# Design review: a minibinder for a Bacillales pRiA4b Orf3-like protein

The binder covered a surface made mostly of loops, with neighbouring helices and strands, on the plasmid pRiA4b Orf3-like domain-containing protein from Bacillales. This surface mixed acidic side chains with aromatic and aliphatic ones and several glycines.

Target sequence: MDRRERTGPVIYEFRITLRELEPSIYRDFRVSDRITLKKLHKIIQIVMGWEGYHLYEFKFGHFRYSIPDDEYFIPGIYLQDASKVKLSSLNLEPKDVLIYNYDFGDDWSHLLEVQHSYYSQGGKVIPECLKGEKACPPEDVGSVHGYQHFLDVISDPSNEEYEHLLAWSGGNFNPHFFDLDEVNRKLGKLR

Starting design, a helical minibinder of 64 residues: MKFSKREKFFIRKARRILRKHGVAKDREGFMRFLEKRHPNDYKNLKKILKRHPEFKEVLDEFFK

Co-folded model of the target and the binder:
Amino acid sequence: MDRRERTGPVIYEFRITLRELEPSIYRDFRVSDRITLKKLHKIIQIVMGWEGYHLYEFKFGHFRYSIPDDEYFIPGIYLQDASKVKLSSLNLEPKDVLIYNYDFGDDWSHLLEVQHSYYSQGGKVIPECLKGEKACPPEDVGSVHGYQHFLDVISDPSNEEYEHLLAWSGGNFNPHFFDLDEVNRKLGKLR
Amino acid sequence: MKFSKREKFFIRKARRILRKHGVAKDREGFMRFLEKRHPNDYKNLKKILKRHPEFKEVLDEFFK
Repeated sequence: MDRRERTGPVIYEFRITLRELEPSIYRDFRVSDRITLKKLHKIIQIVMGWEGYHLYEFKFGHFRYSIPDDEYFIPGIYLQDASKVKLSSLNLEPKDVLIYNYDFGDDWSHLLEVQHSYYSQGGKVIPECLKGEKACPPEDVGSVHGYQHFLDVISDPSNEEYEHLLAWSGGNFNPHFFDLDEVNRKLGKLR
Repeated sequence: MKFSKREKFFIRKARRILRKHGVAKDREGFMRFLEKRHPNDYKNLKKILKRHPEFKEVLDEFFK
């Protein structure tokens, strides 16, 4: 990192990829390293298209970052309060990967990979989603298996569950649709 | 009755699943639905029931 240009926060560009689905669902987005990991979780929820109702966890090395849990114990693993850990404290570099898990019932596991890092140049919107492909599986759809079932049902109007699941998902679910402008509108409202 | 923070999240999720899907009239029917469509949520609730047997009363209130 060039010391002559260390005048502001570091900006990370991440690719987050939802595992275990083919074809892959991914998003590219950028954030300041001055945010907490709790804030990063909130950004990821917006970027993916979820509501943030459920537990989450970041994994990096021997550390796990989530909500406090006095009953959490795995030898050699250190649980940290995500609301008190700045992203900058992880000293991430390009090609570093974290695991991000959301909803321990649906088990949405993601790879969160650093694509690029640089000092803020000013004038850039942060946080910002840069691109993405495909819709996020609906909240509470029931993991990878539940999503596969959901897609099978909504692709077949003669299925007895068709009207129920289509309405449940909002009436017009399209697995190939991603709205970058709407995501960035929501990111702009995030505190 | 004392639930851990993680247990509280699992209980809250179970309530959300029932409200959004509306597929069961009682606890036993709901647990069968979870086992089929939400197996990890089923496992999480079973662990809570084992640790807190009185949790059955909490689950039954979802259907009142």

All structures and effects were computed rather than measured, with each effect derived by comparing predicted interfaces. Each design was made from the best one so far, called the reference, and judged against it.

## 1. F9D+V23P+N44K

F9D+V23P+N44K was predicted to make binding much weaker. In the starting design, binder Phe9 in helix 1 lay against target His54, Leu55 and Ile67. Binder Val23, in a loop, had no steady contact, and Asn44 in helix 3 only grazed target Phe104 and Gly105.

The variant could not be placed reliably, so its contacts were unknown. Putting a carboxylate against a largely nonpolar patch may have been costly, but no substitution was isolated. The starting design remained the reference.

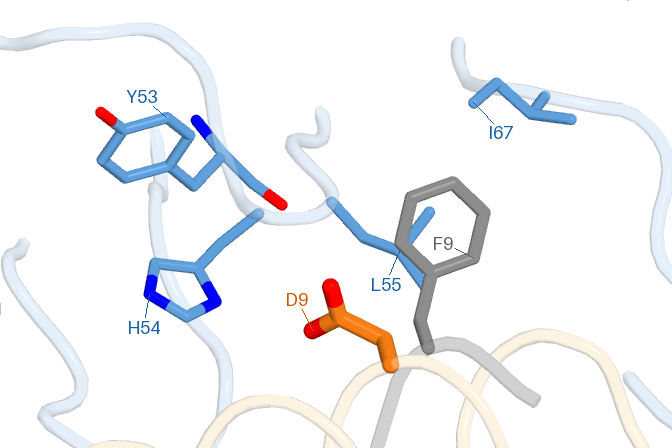
F9D beside target Tyr53, His54, Leu55 and Ile67, with the old side chain gray, the new one orange and target residues blue. These views use one predicted model apiece and draw its polar contacts as dashes; some don't hold up in repeat predictions, and the text doesn't count them.

## 2. F9D+F10L+R12K

With F9D+F10L+R12K, predicted affinity decreased. Binder Phe10 had rested on target Leu55 and Phe104, extending the nonpolar contact made by its neighbour Phe9, while binder Arg12 had no consistent partner. No dependable binding mode emerged. Lost packing was a plausible cause, though the substitutions could not be judged separately.

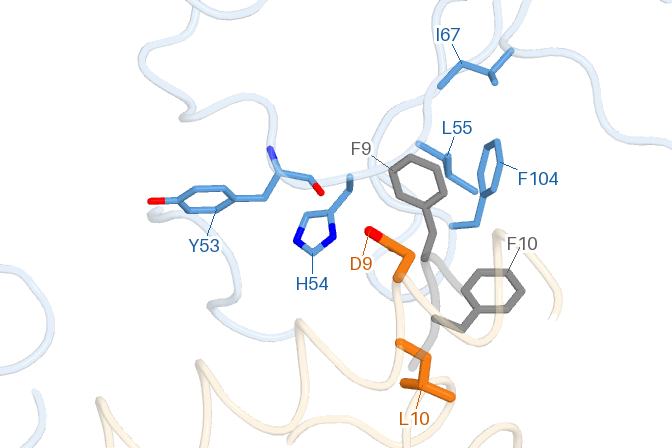
F9D and F10L with target Tyr53, His54, Leu55, Ile67 and Phe104.

## 3. K5P

There was reason to expect weaker binding from K5P. Binder Lys5 had only brushed target Ile67 and Pro68, and the variant's position on the target was uncertain. Proline restricts the backbone and lacks an amide hydrogen, so it may have disturbed the start of helix 1.

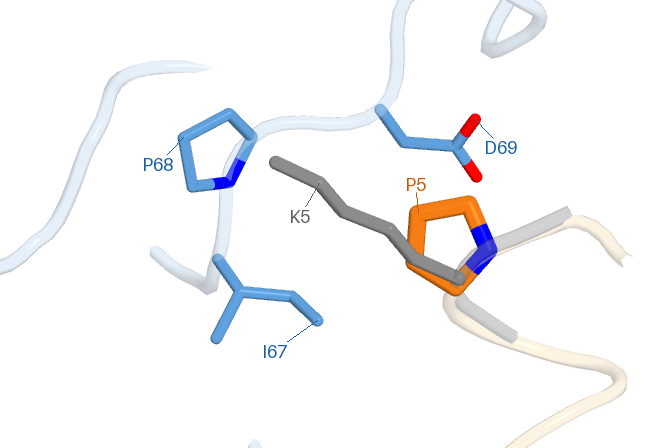
K5P beside target Ile67, Pro68 and Asp69.

## 4. R16M+R37L+N44H

R16M+R37L+N44H made modelled binding much weaker. Binder Arg16 in helix 1 had both packed against and hydrogen-bonded to target Tyr53, and binder Arg37 in helix 2 had leaned on target His149. Binder Asn44 had been marginal.

The variant found no convincing placement. Methionine keeps a long side chain but lacks arginine's charge and hydrogen-bond donors, which may have contributed.

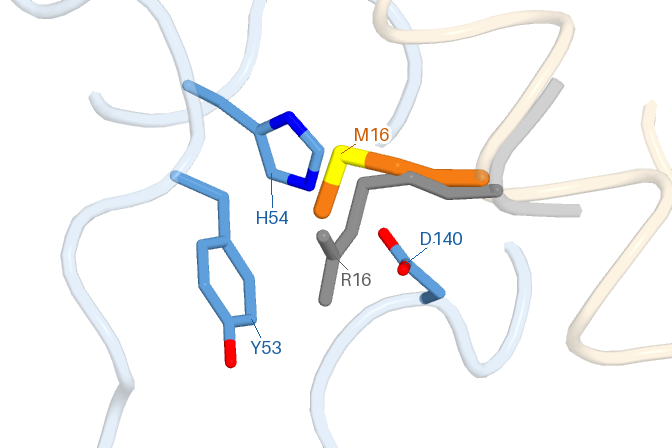
R16M, with the variant laid onto the reference pose, near target Tyr53, His54 and Asp140.

## 5. F9D+F10G+H21Q

With F9D+F10G+H21Q, computed affinity fell. The binder lost the adjacent rings that had covered target Leu55, as well as His21, which had rested against target Trp168. The complex was too uncertain to read new contacts from. Reduced packing and glycine's poor fit in helices were both possible causes.

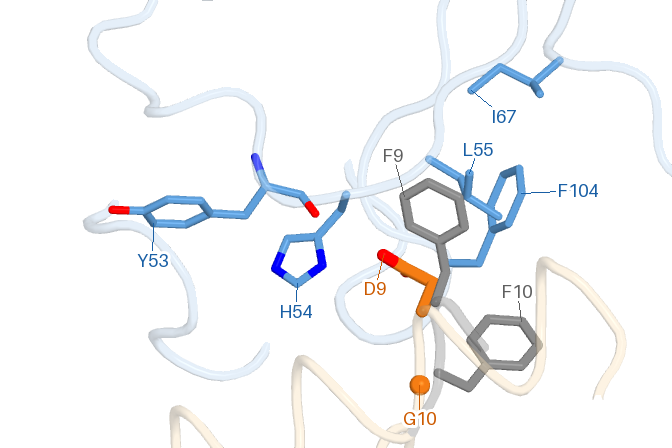
F9D and F10G with target Tyr53, His54, Leu55, Ile67 and Phe104.

## 6. R16W

R16W was expected to weaken binding greatly. Binder Arg16's contact with target Tyr53 had no identifiable replacement, because the variant lacked a reliable pose. Tryptophan offers a broad packing surface but is rigid and neutral, suggesting that this site needed more than bulk.

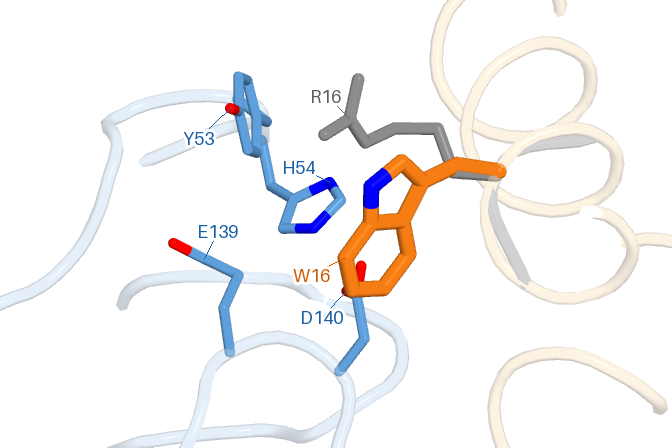
R16W, overlaid on the reference pose, with target Tyr53, His54, Glu139 and Asp140.

## 7. D41N

D41N was predicted to make binding weaker. Binder Asp41 in helix 3 had sat against target Gly105, close to the like charges of target Asp103 and Asp106. Asparagine removed that repulsion but scarcely reached Gly105.

Contacts along helix 1 also changed. Binder Lys5 gained a hydrogen bond to the target's Pro68 backbone and contact with its Asp69. Binder Arg6 lost its salt bridge to target Asp69 and its packing on Leu55, and binder Phe9 traded target Ile67 for Asp103. These mixed changes did not clearly explain the result, but removing the charge was evidently not enough.

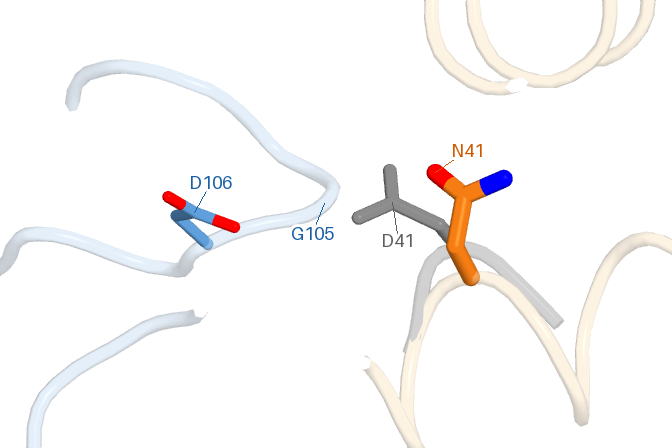
D41N beside target Gly105 and Asp106.

## 8. F9D+H38Q+N40K

With F9D+H38Q+N40K, predicted affinity declined. Binder His38, in a loop, had lain against target Gly142, and binder Asn40 had hydrogen-bonded to target Asp107 and the Gly105 backbone. No trustworthy pose remained. F9D had now appeared repeatedly in poorer designs, but always with other substitutions, so its own cost stayed unknown.

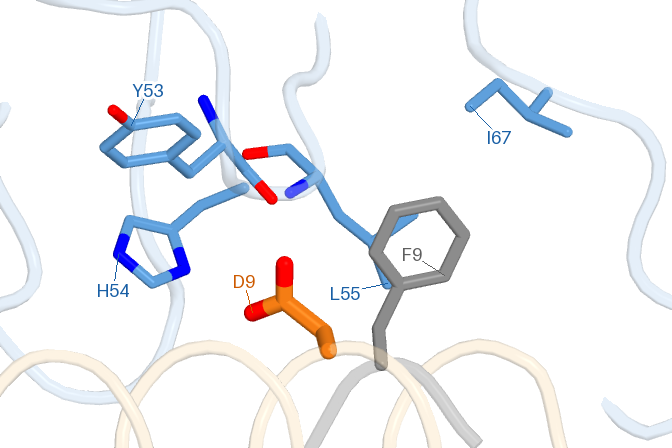
F9D with target Tyr53, His54, Leu55 and Ile67.

## 9. R16K

There was reason to expect much weaker binding from R16K. Lysine preserved the positive charge, yet the binder could no longer be positioned with confidence. The likely inference was that the site at target Tyr53 depended on arginine's reach and flat guanidinium group, which can pack and donate hydrogen bonds at once.

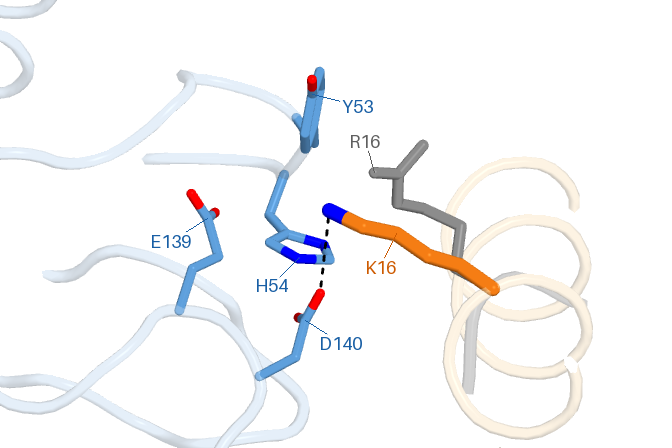
R16K near target Tyr53, His54, Glu139 and Asp140.

## 10. K13H+R16Q+R37A

K13H+R16Q+R37A made computed binding much weaker. Binder Lys13 had packed against target His54 and Asp103 and formed salt bridges with Asp103 and Asp106. A shorter, mostly neutral histidine seemed poorly suited to that acidic patch. However, the variant's placement was unresolved, and losing binder Arg16 might alone have explained the drop, whatever the cost of trimming Arg37.

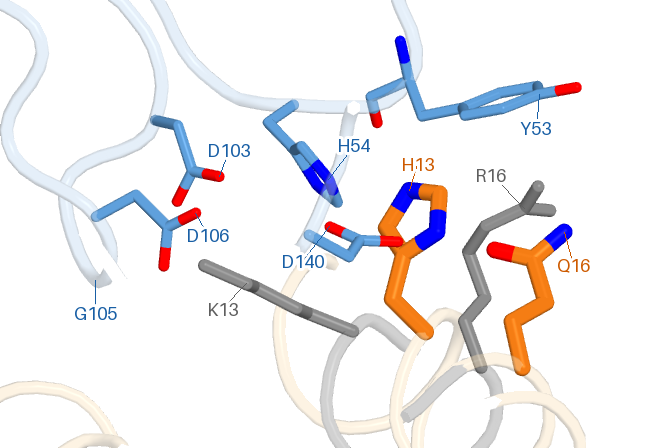
K13H and R16Q, overlaid on the reference pose, with target Tyr53, His54, Asp103, Asp106 and Asp140.

## 11. D41G

With D41G, predicted affinity dropped sharply. Glycine removed the charge near target Asp103 and Asp106, but also the side chain that had met target Gly105. No credible complex was obtained. Added flexibility in helix 3 could explain why glycine fared worse than asparagine.

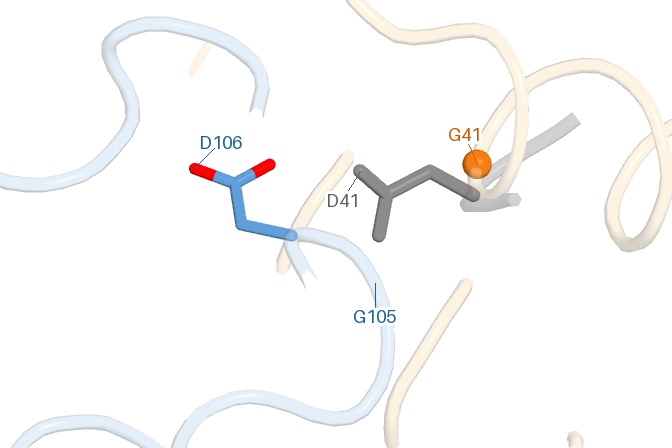
D41G beside target Gly105 and Asp106.

## 12. R51Y

R51Y was expected to weaken binding. Binder Arg51 in helix 3 had formed a salt bridge with target Glu71, whereas tyrosine made no lasting contact. Losing that charge pair was the simplest explanation. The starting design was still the reference.

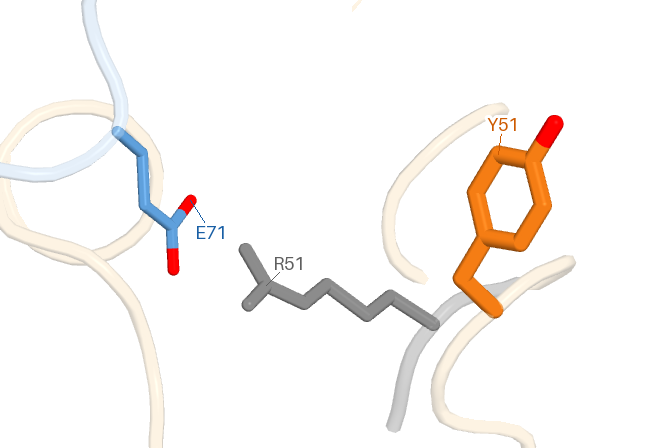
R51Y with target Glu71.

## 13. K5L+D41L+N44K

K5L+D41L+N44K was predicted to make binding much stronger, and this design became the reference. Where binder Lys5 had skimmed the surface, Leu5 settled against target Leu55, Ile67 and Asp69. Binder Leu41 and Lys44 only lightly touched target Gly105 and Phe104, respectively.

Elsewhere, binder Lys13 gained a salt bridge with target Asp140, and both it and Phe10 gained contact with target Gly105. The binder lost Arg6's bridge to target Asp69, Phe9's contact with target Ile67 and Asn40's packing on target Gly105.

Better packing at position 5 may have helped. So may leucine at 41, which removes the charge while favoring a helix more than asparagine or glycine does. No substitution could be credited alone.

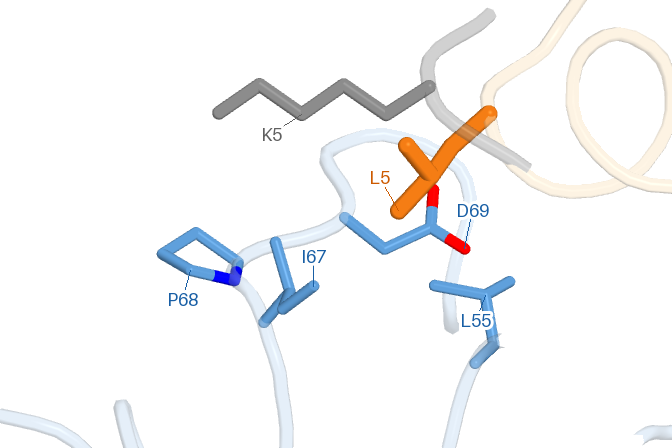
K5L with target Leu55, Ile67, Pro68 and Asp69.

## 14. F10L

With F10L, predicted affinity increased, and it joined K5L+D41L+N44K in the reference. Binder Phe10 had pressed against target Phe104 and Gly105, which leucine only grazed. Binder Lys44 now hydrogen-bonded to the target's Phe104 backbone and formed a salt bridge with its Asp107, while binder Asn40 switched its hydrogen bond from target Asp107 to Ser143.

The smaller side chain may have let helix 3 engage this loop better. Design 2 had also contained F10L, but alongside F9D+R12K and on a different reference.

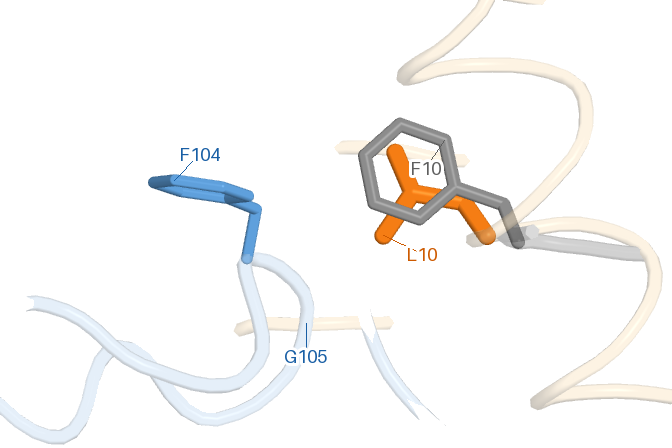
F10L beside target Phe104 and Gly105.

## 15. F9Q+K20V+H21W

There was reason to expect weaker binding from F9Q+K20V+H21W, so the reference stood. Binder Gln9 kept contact with target His54 and Leu55 and added hydrogen bonds to target Asp103 and the Leu55 and Phe104 backbones. Binder Val20 largely lost Lys20's contact with target Trp168. Binder Trp21 still lay against that ring but lacked His21's hydrogen bonds to target His164 and Trp168.

Binder Ser4, Leu5 and Arg6 gained interactions with target Glu71, Asp69 and Tyr72, respectively, while Leu5 left target Leu55. The losses, or the cost of stripping water from glutamine, may have outweighed the new bonds.

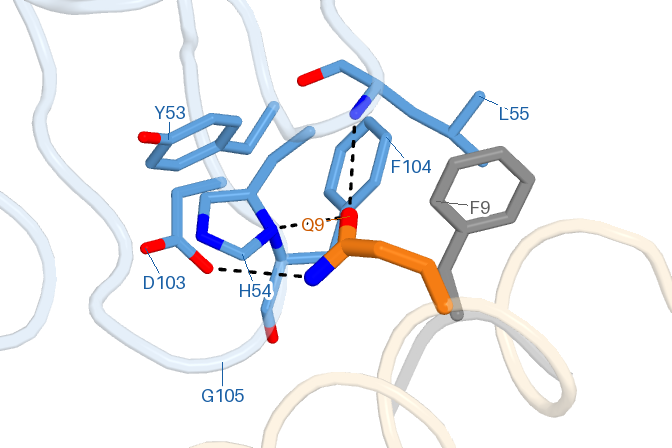
F9Q with target Tyr53, His54, Leu55, Asp103, Phe104 and Gly105.

## The best design and what the target favored

Design 14 was the best overall, carrying K5L+F10L+D41L+N44K. Its interface was modelled with confidence, and its predicted binding was much stronger than the starting design's.

Final sequence: MKFSLREKFLIRKARRILRKHGVAKDREGFMRFLEKRHPNLYKKLKKILKRHPEFKEVLDEFFK

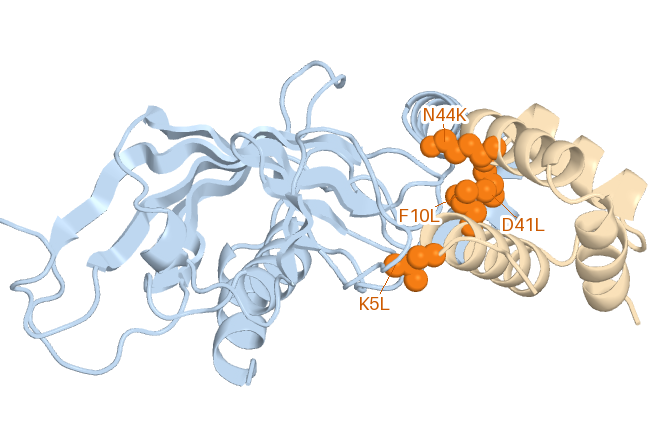
The final complex, with the target pale blue, the binder pale orange and side chains that differ from the start as orange spheres.

Helix 1 carried much of the predicted interface. Binder Leu5, Arg6 and Phe9 covered target Leu55, with Arg6 also pairing with target Glu57, and binder Lys13 bridged target Asp103, Asp106 and Asp140. The clearest preference was for arginine at binder position 16, which met target Tyr53 and Asp140 and could not be replaced by lysine or tryptophan. Binder Lys20 and His21 held target Trp168, and binder Arg37 engaged target His149 and Glu161, though none of these three was tested alone.

Around the target's Phe104 to Asp107 loop, the predictions favored leucine over phenylalanine at binder position 10, in a design with helix-friendly Leu41 and positively charged Lys44. They disfavored proline at 5, asparagine or glycine at 41, tyrosine at 51 in the starting design, and every combination that made position 9 acidic or polar. Overall, they favored nonpolar cover for target Leu55 and long basic side chains facing the acidic residues around it.